Side-chain swaps in a minibinder against a rhodanese-like domain

The target is a rhodanese-like domain-containing protein from Hymenobacter.

Target sequence: MVVLDVRTPEEFSTGHLRGAQNLNFRDPNFPSLLAGLDTTKTYVLYCASGNRSGKASVLMQEKGFRKLVNAGAYKDLKAAGVKTE

Starting binder sequence: QDIDFYIFESKKHIFNIFEQDDNLYVVLQEKSSGNMFVIKLKPKSALDELKKLSDTSDFEEMKKEMKKYEQ

A model of the two together, with the target as the first chain:
């Protein structure tokens, strides 16, 4: 299982889920950055509002990723008690 | 401890379910709006009851039921 924070590096640096990997959805090279990921793993995606993570999950499905969870908004996950760092 | 994430889809809702540090988290999404609600669910057995309600309850009713199990 891999947790992807698809927010900007600036957003990520101010706080993120424990163990999350940052992969900026707004980066024009985002589709190319996906090529470095193992398509057989489960990915849990989140962002600030759930919009970017939803769009990222659709693109990842098109790229052959099969096990994708849109976990929505960082702030809601943190408030629910998901560990951050 | 690695625990698989899974999705349960009902008529009106999508449940995105994951675990971290032996805690179960549920992200409920209303299909019609895309609105999301997330909680830490205790006990884990409550998930089965919530799945049973998800076809007949609307999003506000589901949130109310889920809050009964919130830590």
């Amino acid at each position: 299982m891999v947790v992807l924070d698809v927010r900007t590096p600036e957003e990520f640096s101010t706080g993120h889920l424990r163990g999350a990997q940052n992969l900026n959805f707004r980066d024009p090279n985002f589709p190319s950055l996906l090529a470095g990921l193992d398509t057989t793993k489960t990915y849990v995606l989140y962002c600030a509002s759930g919009n970017r993570s939803g769009k990222a999950s659709v693109l990842m499905q098109e790229k052959g990723f099969r096990k994708l969870v849109n976990a929505g908004a960082y702030k809601d996950l943190k408030a629910a008690g998901v560990k951050t760092e | 401890q690695d625990i698989d994430f899974y999705i349960f889809e009902s008529k009106k809702h999508i449940f995105n379910i994951f675990e971290q540090d032996d805690n179960l988290y549920v992200v409920l999404q209303e299909k019609s709006s895309g609105n999301m609600f997330v909680i830490k669910l205790k006990p884990k057995s409550a998930l089965d009851e919530l799945k049973k309600l998800s076809d007949t309850s609307d999003f506000e009713e589901m949130k109310k039921e889920m809050k009964k199990y919130e830590q």

All structures here are computed, and each change in binding reflects how a prediction rates the variant's interface, with nothing measured.

The first design makes the swap Gln20→Leu in the binder's second strand, and predicted affinity is higher. Gln20 lies against the target's Lys83 and forms a hydrogen bond to its backbone. Leucine cannot make that bond and packs instead against the target's Met1 and Val3, while the binder's Phe18 loses contact with Val82 of the target. The nonpolar contact seems to be worth more than the polar one it replaces. This design becomes the parent sequence.

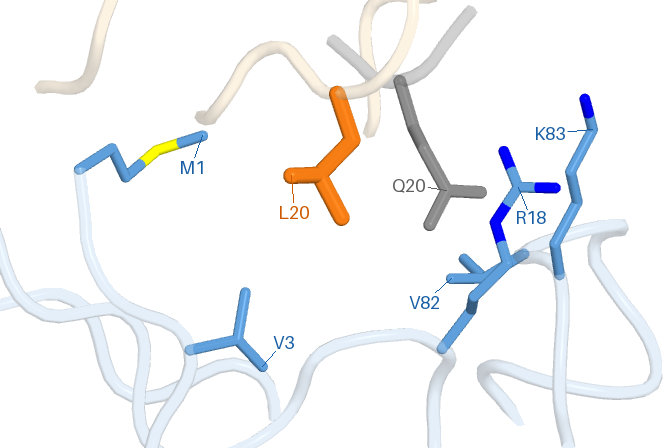
Binder swap Gln20→Leu, with the old side chain in gray, the new one in orange, and target residues Met1, Val3, Arg18, Val82 and Lys83 in blue. These views use one predicted model apiece and draw its polar contacts as dashes; some don't hold up in repeat predictions, and the text doesn't count them.

With Val27→Asp, in the third strand, the binder underperforms in silico by a wide margin. Valine rests on the target's Ala71, whereas aspartate only grazes that residue and the nearby Asn70, Gly72 and Leu77. The salt bridge from binder Asp21 to target Arg18 also disappears, although binder Val38 gains contact with target Leu77. A carboxylate is costly to remove from water, and this largely nonpolar patch probably offers it little in return. Val27 stays.

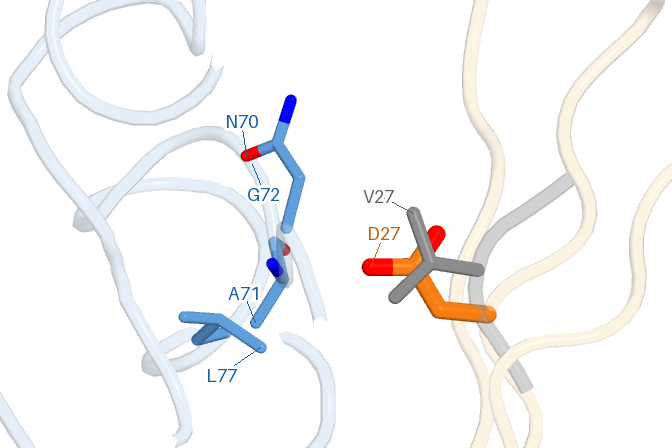
Binder swap Val27→Asp beside target residues Asn70, Ala71, Gly72 and Leu77.

Lys40→Phe, in the fourth strand, gives a much lower predicted affinity. Both side chains merely brush the target's Ala80, so the contacts do not explain the drop. One possibility is that a position at the rim of the interface suits a flexible polar side chain better than a rigid ring with little to pack against. The parent sequence keeps its lysine.

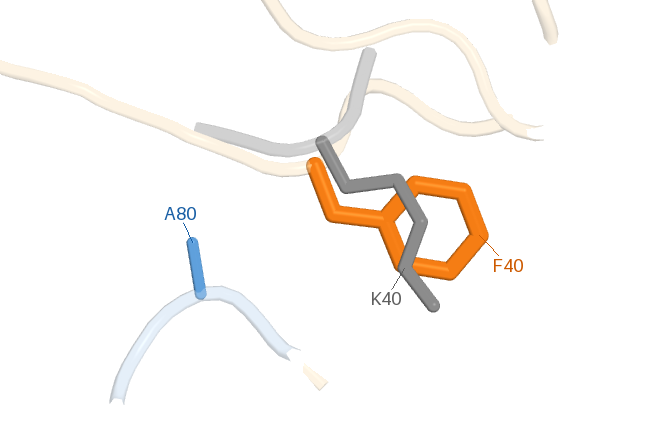
Binder swap Lys40→Phe near the target's Ala80.

The next design carries Val38→Glu, on the same strand, and falls far below the parent sequence in silico. Val38 sits against Asp76 and Ala80 on a helix of the target. With glutamate, the prediction cannot place the binder reliably, so there are no new contacts to interpret. A negative charge beside the target's Asp76, in place of a compact nonpolar group, is a plausible cause. The swap is dropped.

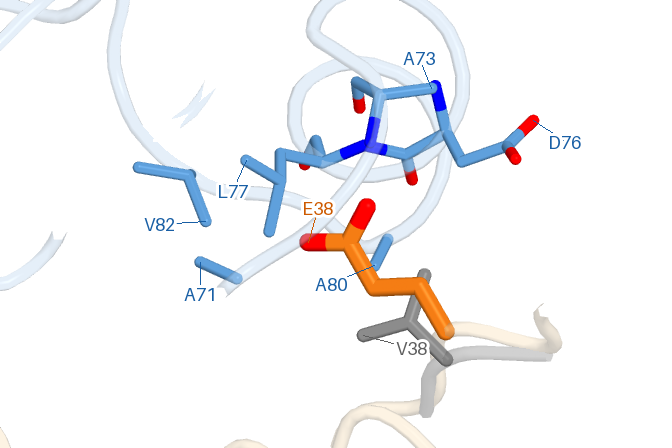
Binder swap Val38→Glu, overlaid on the parent's pose, with target residues Ala71, Ala73, Asp76, Leu77, Ala80 and Val82.

Phe5→Ala, in the first strand, makes predicted affinity much higher. The phenyl ring spans the target's Thr42, Lys67 and Val69, while alanine touches only Val69. Elsewhere, binder Met36 gains contact with target Asn70. A side chain can touch a broad surface and still fit it poorly, and removing this ring may let the binder's sheet settle more comfortably against the target. Ala5 joins Leu20 in the parent sequence.

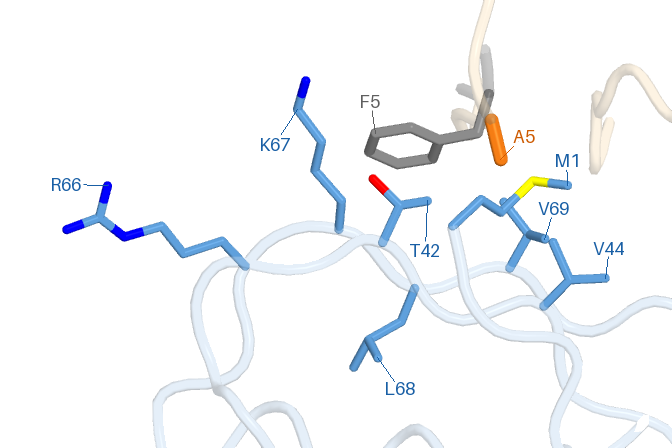
Binder swap Phe5→Ala among target residues Met1, Thr42, Val44, Arg66, Lys67, Leu68 and Val69.

A design combining Ile7→Val with Leu24→Ile outperforms the parent sequence in silico. Position 7, in the first strand, only skims the target's Leu68 and Val69 with either residue, and position 24, in the third, has no persistent contact with the target. The gains appear elsewhere: binder Asp4 forms a salt bridge with target Lys67, and binder Leu20 picks up contact with target Val3. This suggests a small adjustment of the sheet, though neither swap can be credited alone. Both are carried forward.

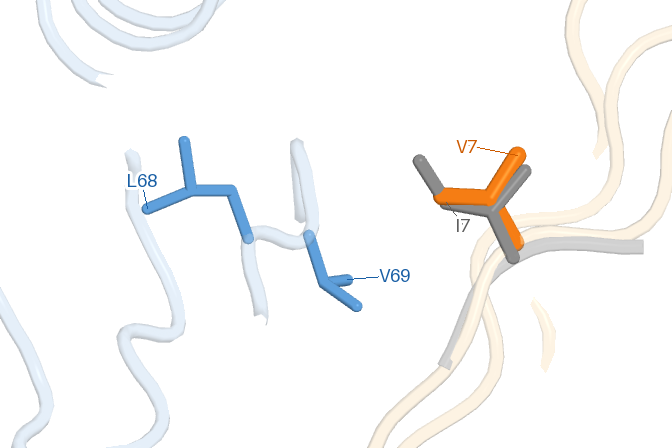
Binder swap Ile7→Val near the target's Leu68 and Val69.

Predicted affinity is far lower with Tyr6→Phe. The swap removes just a hydroxyl group from the first strand, and either ring makes only glancing contact with the target's Val69. Binder Leu20 loses target Val3, while binder residues Asp4, Asp21 and Val38 gain contacts with the target's Met1, Lys83 and Leu77, respectively. These scattered shifts do not account for so large a loss. The hydroxyl may matter to the binder's own structure, and Tyr6 is retained.

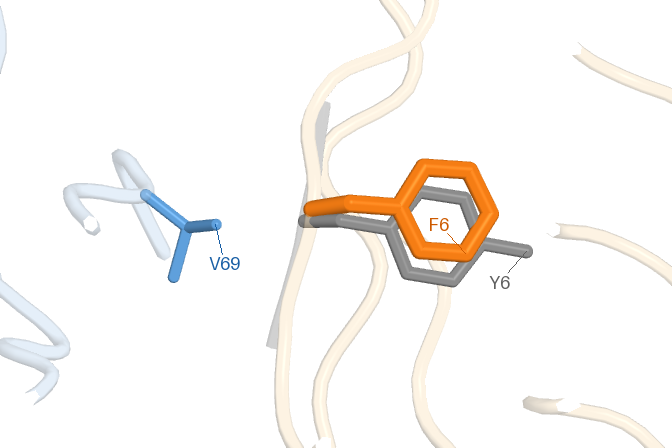
Binder swap Tyr6→Phe near the target's Val69.

Asn16→Gln, in the second strand, underperforms in silico. Asparagine lies against the target's Val69 and Asn70 and forms a hydrogen bond to the Asn70 backbone. Glutamine preserves the bond and the packing on Asn70 but loses Val69. The amide chemistry is the same, so the extra methylene probably spoils a fit that depends on length. The parent sequence is unchanged.

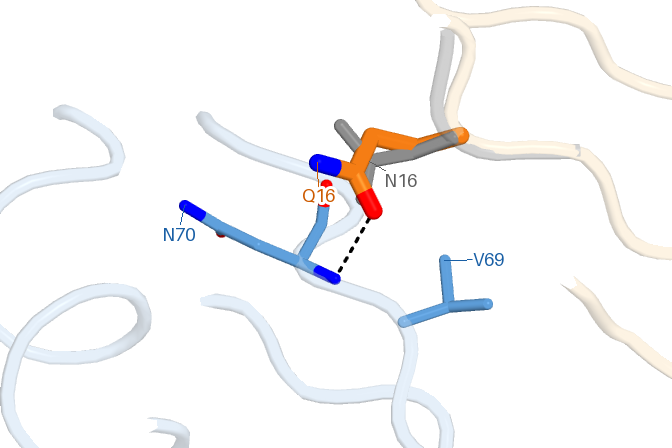
Binder swap Asn16→Gln beside the target's Val69 and Asn70.

Lys40→Arg leaves predicted affinity about the same. Arginine, like lysine, makes only light contact with the target's Ala80 and Gly81, and the binder's Tyr25 gains contact with that glycine to no evident benefit. Set beside the phenylalanine result, this fits a rim position that accepts long polar side chains without gaining much from them. The swap is not adopted.

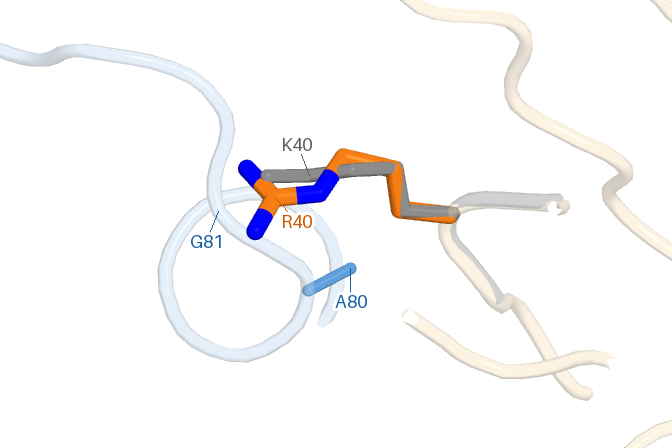
Binder swap Lys40→Arg near the target's Ala80 and Gly81.

For Ile17→Leu, in the second strand, predicted affinity is lower. Neither isomer makes appreciable contact with the target's Val69, and the neighboring binder residue Phe18 actually gains contact with target Leu77, so the interface offers no clear explanation. Isoleucine branches at its β-carbon and generally favors strands more than leucine does, which may help hold this part of the binder in shape. Ile17 remains.

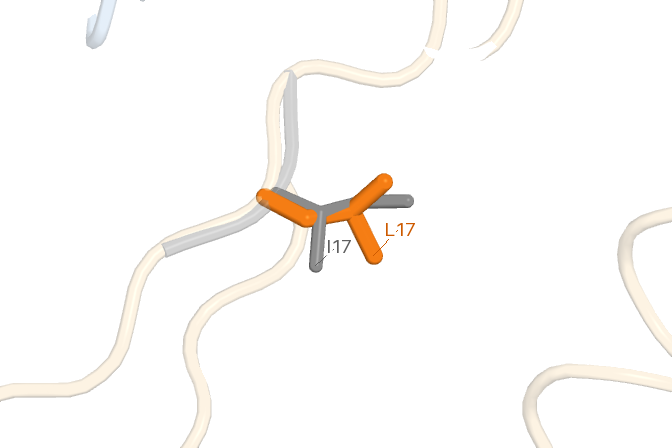
Binder swap Ile17→Leu, with no target residue close enough to be drawn.

Pairing Asn16→Ser with Ile39→Val yields a design that greatly underperforms in silico. Serine keeps the contact with the target's Val69 and the hydrogen bond to its Asn70 backbone, but no longer packs against Asn70. Position 39, in the fourth strand, has no lasting target contact either way. Binder Tyr25 gains packing and a backbone hydrogen bond at target Gly81, while binder Leu20 loses target Val3. Serine may be too short to fill its site, but the two effects cannot be separated, and neither swap is kept.

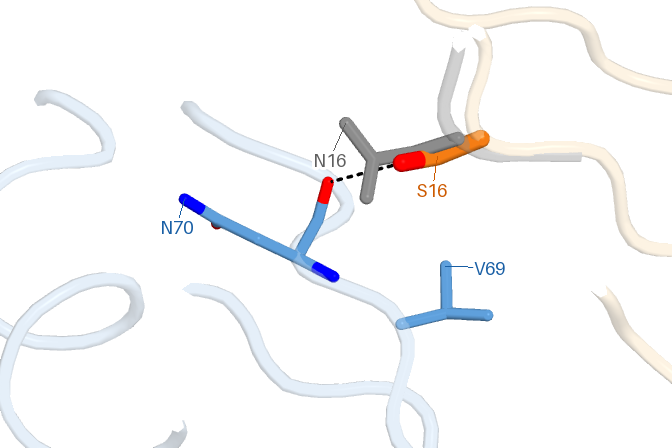
Binder swap Asn16→Ser beside the target's Val69 and Asn70.

Phe18→Val, in the second strand, lowers predicted affinity. The ring reaches both Val44 and Ala71 of the target, and valine reaches only Val44. The surrounding contacts rearrange as well: binder Leu20 trades the target's Met1 and Val3 for Val82, binder Asp4 trades packing on Thr42 for Met1, and binder Asp21 meets the target's Lys83. In contrast to position 5, this site appears to need the bulk of a ring, and the parent sequence retains it.

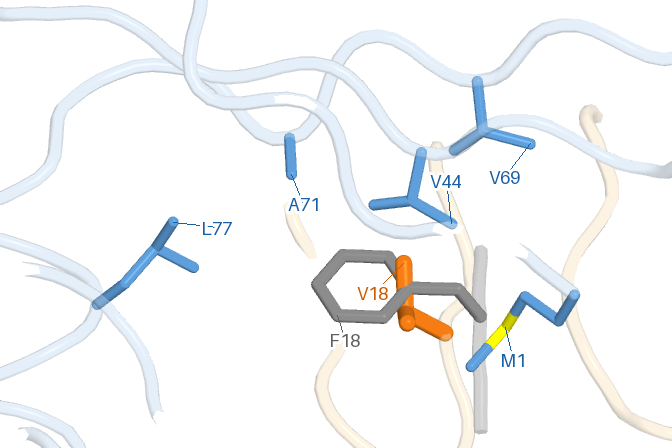
Binder swap Phe18→Val among target residues Met1, Val44, Val69, Ala71 and Leu77.

Val27→Ile produces a much lower predicted affinity. Isoleucine still rests on the target's Ala71, but binder Leu20 loses target Val3 and binder Phe18 gains target Leu77. The added carbon may prop the surfaces apart and shift neighboring side chains. Together with the aspartate result, this suggests a tight site that is sensitive to size as well as polarity. Valine is kept.

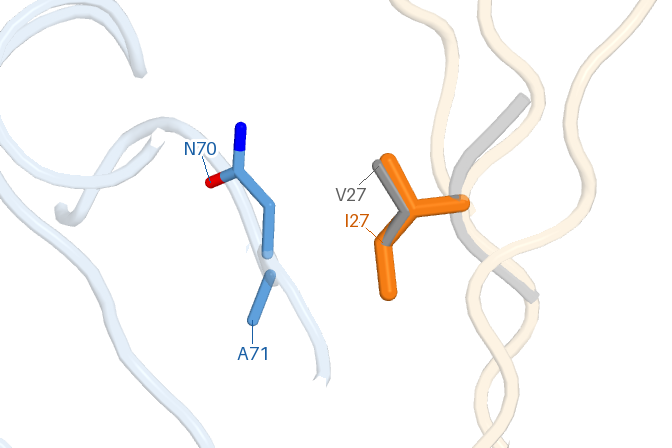
Binder swap Val27→Ile beside the target's Asn70 and Ala71.

The design with Lys40→Gln and Leu47→Ile performs about as well as the parent sequence in silico. Glutamine brushes the target's Ala80 and Gly81 just as lysine does, and position 47, in the binder's helix, makes no regular contact with the target. Unless the two swaps offset each other, position 40 does not require a positive charge. Neither is carried forward.

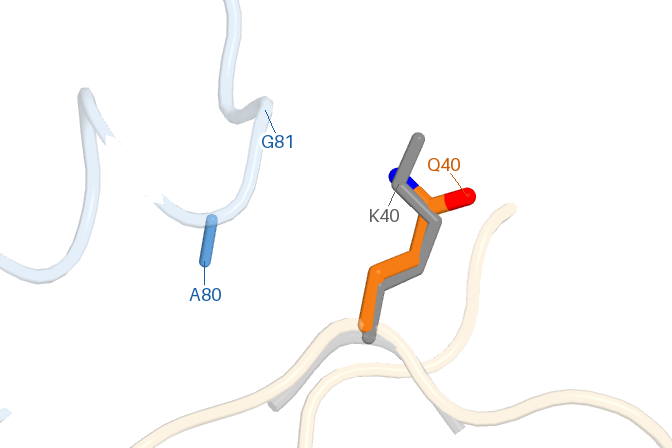
Binder swap Lys40→Gln near the target's Ala80 and Gly81.

When Ile3→Phe accompanies Ile39→Val, predicted affinity is lower. Neither position 3, in the binder's N-terminal loop, nor position 39 engages the target consistently, before or after. The visible change is that binder Leu20 loses target Val3. Any effect is presumably passed through the binder's fold and cannot be assigned to one swap. The parent sequence stands.

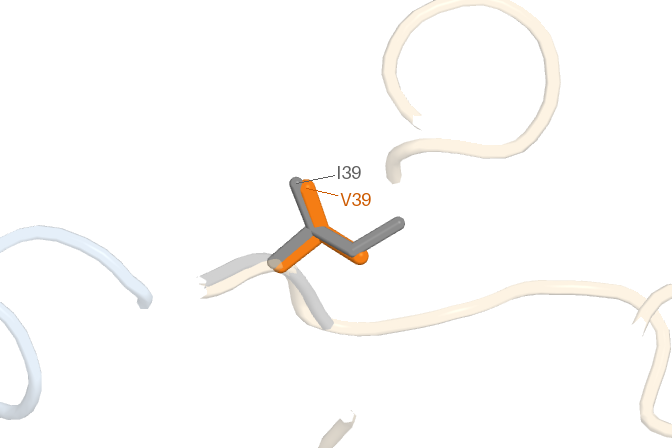
Binder swap Ile39→Val from the design that also carries Ile3→Phe, with no target residue close enough to be drawn.

Ile39→Val together with Asp55→Glu underperforms the parent sequence in silico. Position 55 lies in the binder's helix, and lengthening its acidic side chain creates no stable contact with the target, nor does shortening residue 39. Binder Leu20 again parts from target Val3, which hints at an indirect change in fit. Both swaps are set aside.

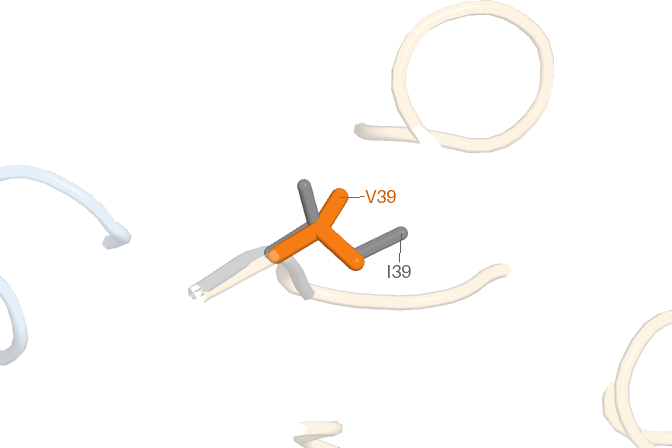
Binder swap Ile39→Val from the design that also carries Asp55→Glu, with no target residue close enough to be drawn.

Combining Asn16→Ser with Ser54→Asn sends predicted affinity far lower. Here serine hardly reaches the target's Val69 and Asn70, and the hydrogen bond to the Asn70 backbone is gone. Binder Asp4 also loses its salt bridge to target Lys67, and binder Ala5 its contact with target Val69. Position 54, in the helix, has no steady contact with either side chain. Both designs containing Ser16 fare poorly in the predictions, which points to that swap without isolating it. This pair is discarded.

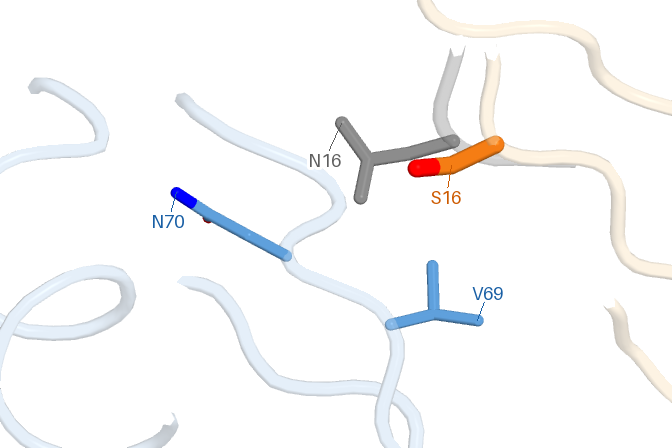
Binder swap Asn16→Ser from the design that also carries Ser54→Asn, beside the target's Val69 and Asn70.

With Ile39→Val and Asp48→Glu, the binder underperforms in silico. Neither the strand position nor the helix position maintains contact with the target, and no change at the interface explains the result. Every design containing Val39 has a lower predicted affinity, so isoleucine may support the binder's own packing, although that swap is never made alone. The parent sequence takes neither change.

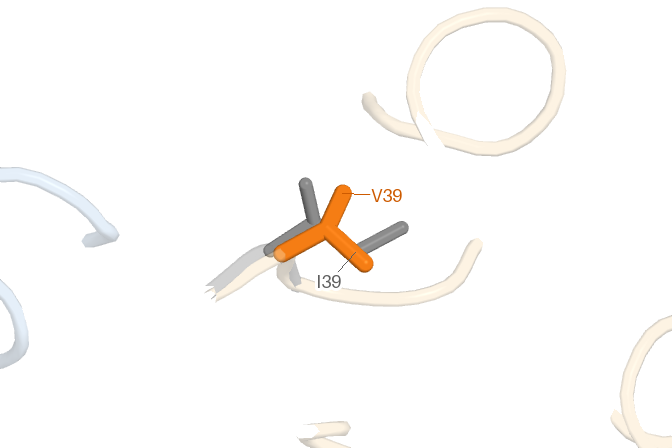
Binder swap Ile39→Val from the design that also carries Asp48→Glu, with no target residue close enough to be drawn.

The best design overall carries Phe5→Ala, Ile7→Val, Gln20→Leu and Leu24→Ile. Its predicted affinity is much higher than that of the starting binder, and its interface is modelled with confidence.

Final binder sequence: QDIDAYVFESKKHIFNIFELDDNIYVVLQEKSSGNMFVIKLKPKSALDELKKLSDTSDFEEMKKEMKKYEQ

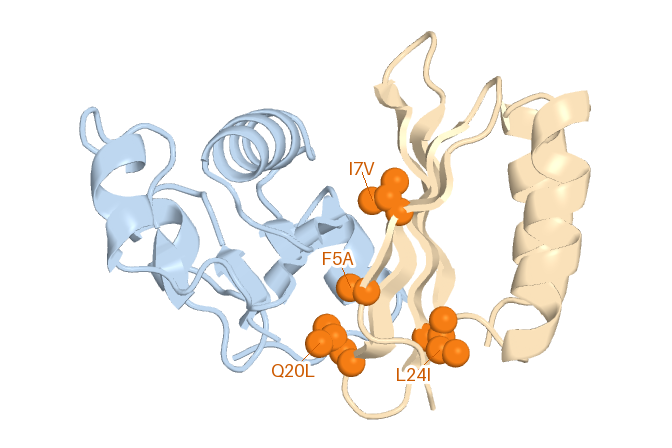
The final complex, with the target in pale blue, the binder in pale orange, and side chains that differ from the start as orange spheres.

For this target, the predictions favor a binder sheet with nonpolar side chains closely matched to the space available. They prefer a small alanine at position 5 over the target's Val69, a phenylalanine at 18 spanning its Val44 and Ala71, and a leucine at 20 against its Met1 and Val3. Valines suit position 27, on the target's Ala71, and position 38, against its Asp76 and Ala80. Binder Tyr25 on target Val82 and binder Met36 on target Asn70 and Gly72 complete the packing, though neither is varied here.

Among the polar contacts, the predictions favor asparagine at 16, which packs on the target's Val69 and Asn70 while hydrogen bonding to the Asn70 backbone. The best model also has two untested acidic residues: binder Asp4 forms a hydrogen bond with target Thr42 and a salt bridge with Lys67, and binder Asp21 pairs with target Arg18. Position 40 appears to accept a range of long polar side chains.

The predictions disfavor acidic residues at binder positions 27 and 38, phenylalanine at 5 or 40, extra bulk at 27, a smaller side chain at 18, and a change of length at 16. They also favor keeping Tyr6, Ile17 and, less certainly, Ile39, where even conservative swaps accompany lower predicted affinity despite little or no contact with the target.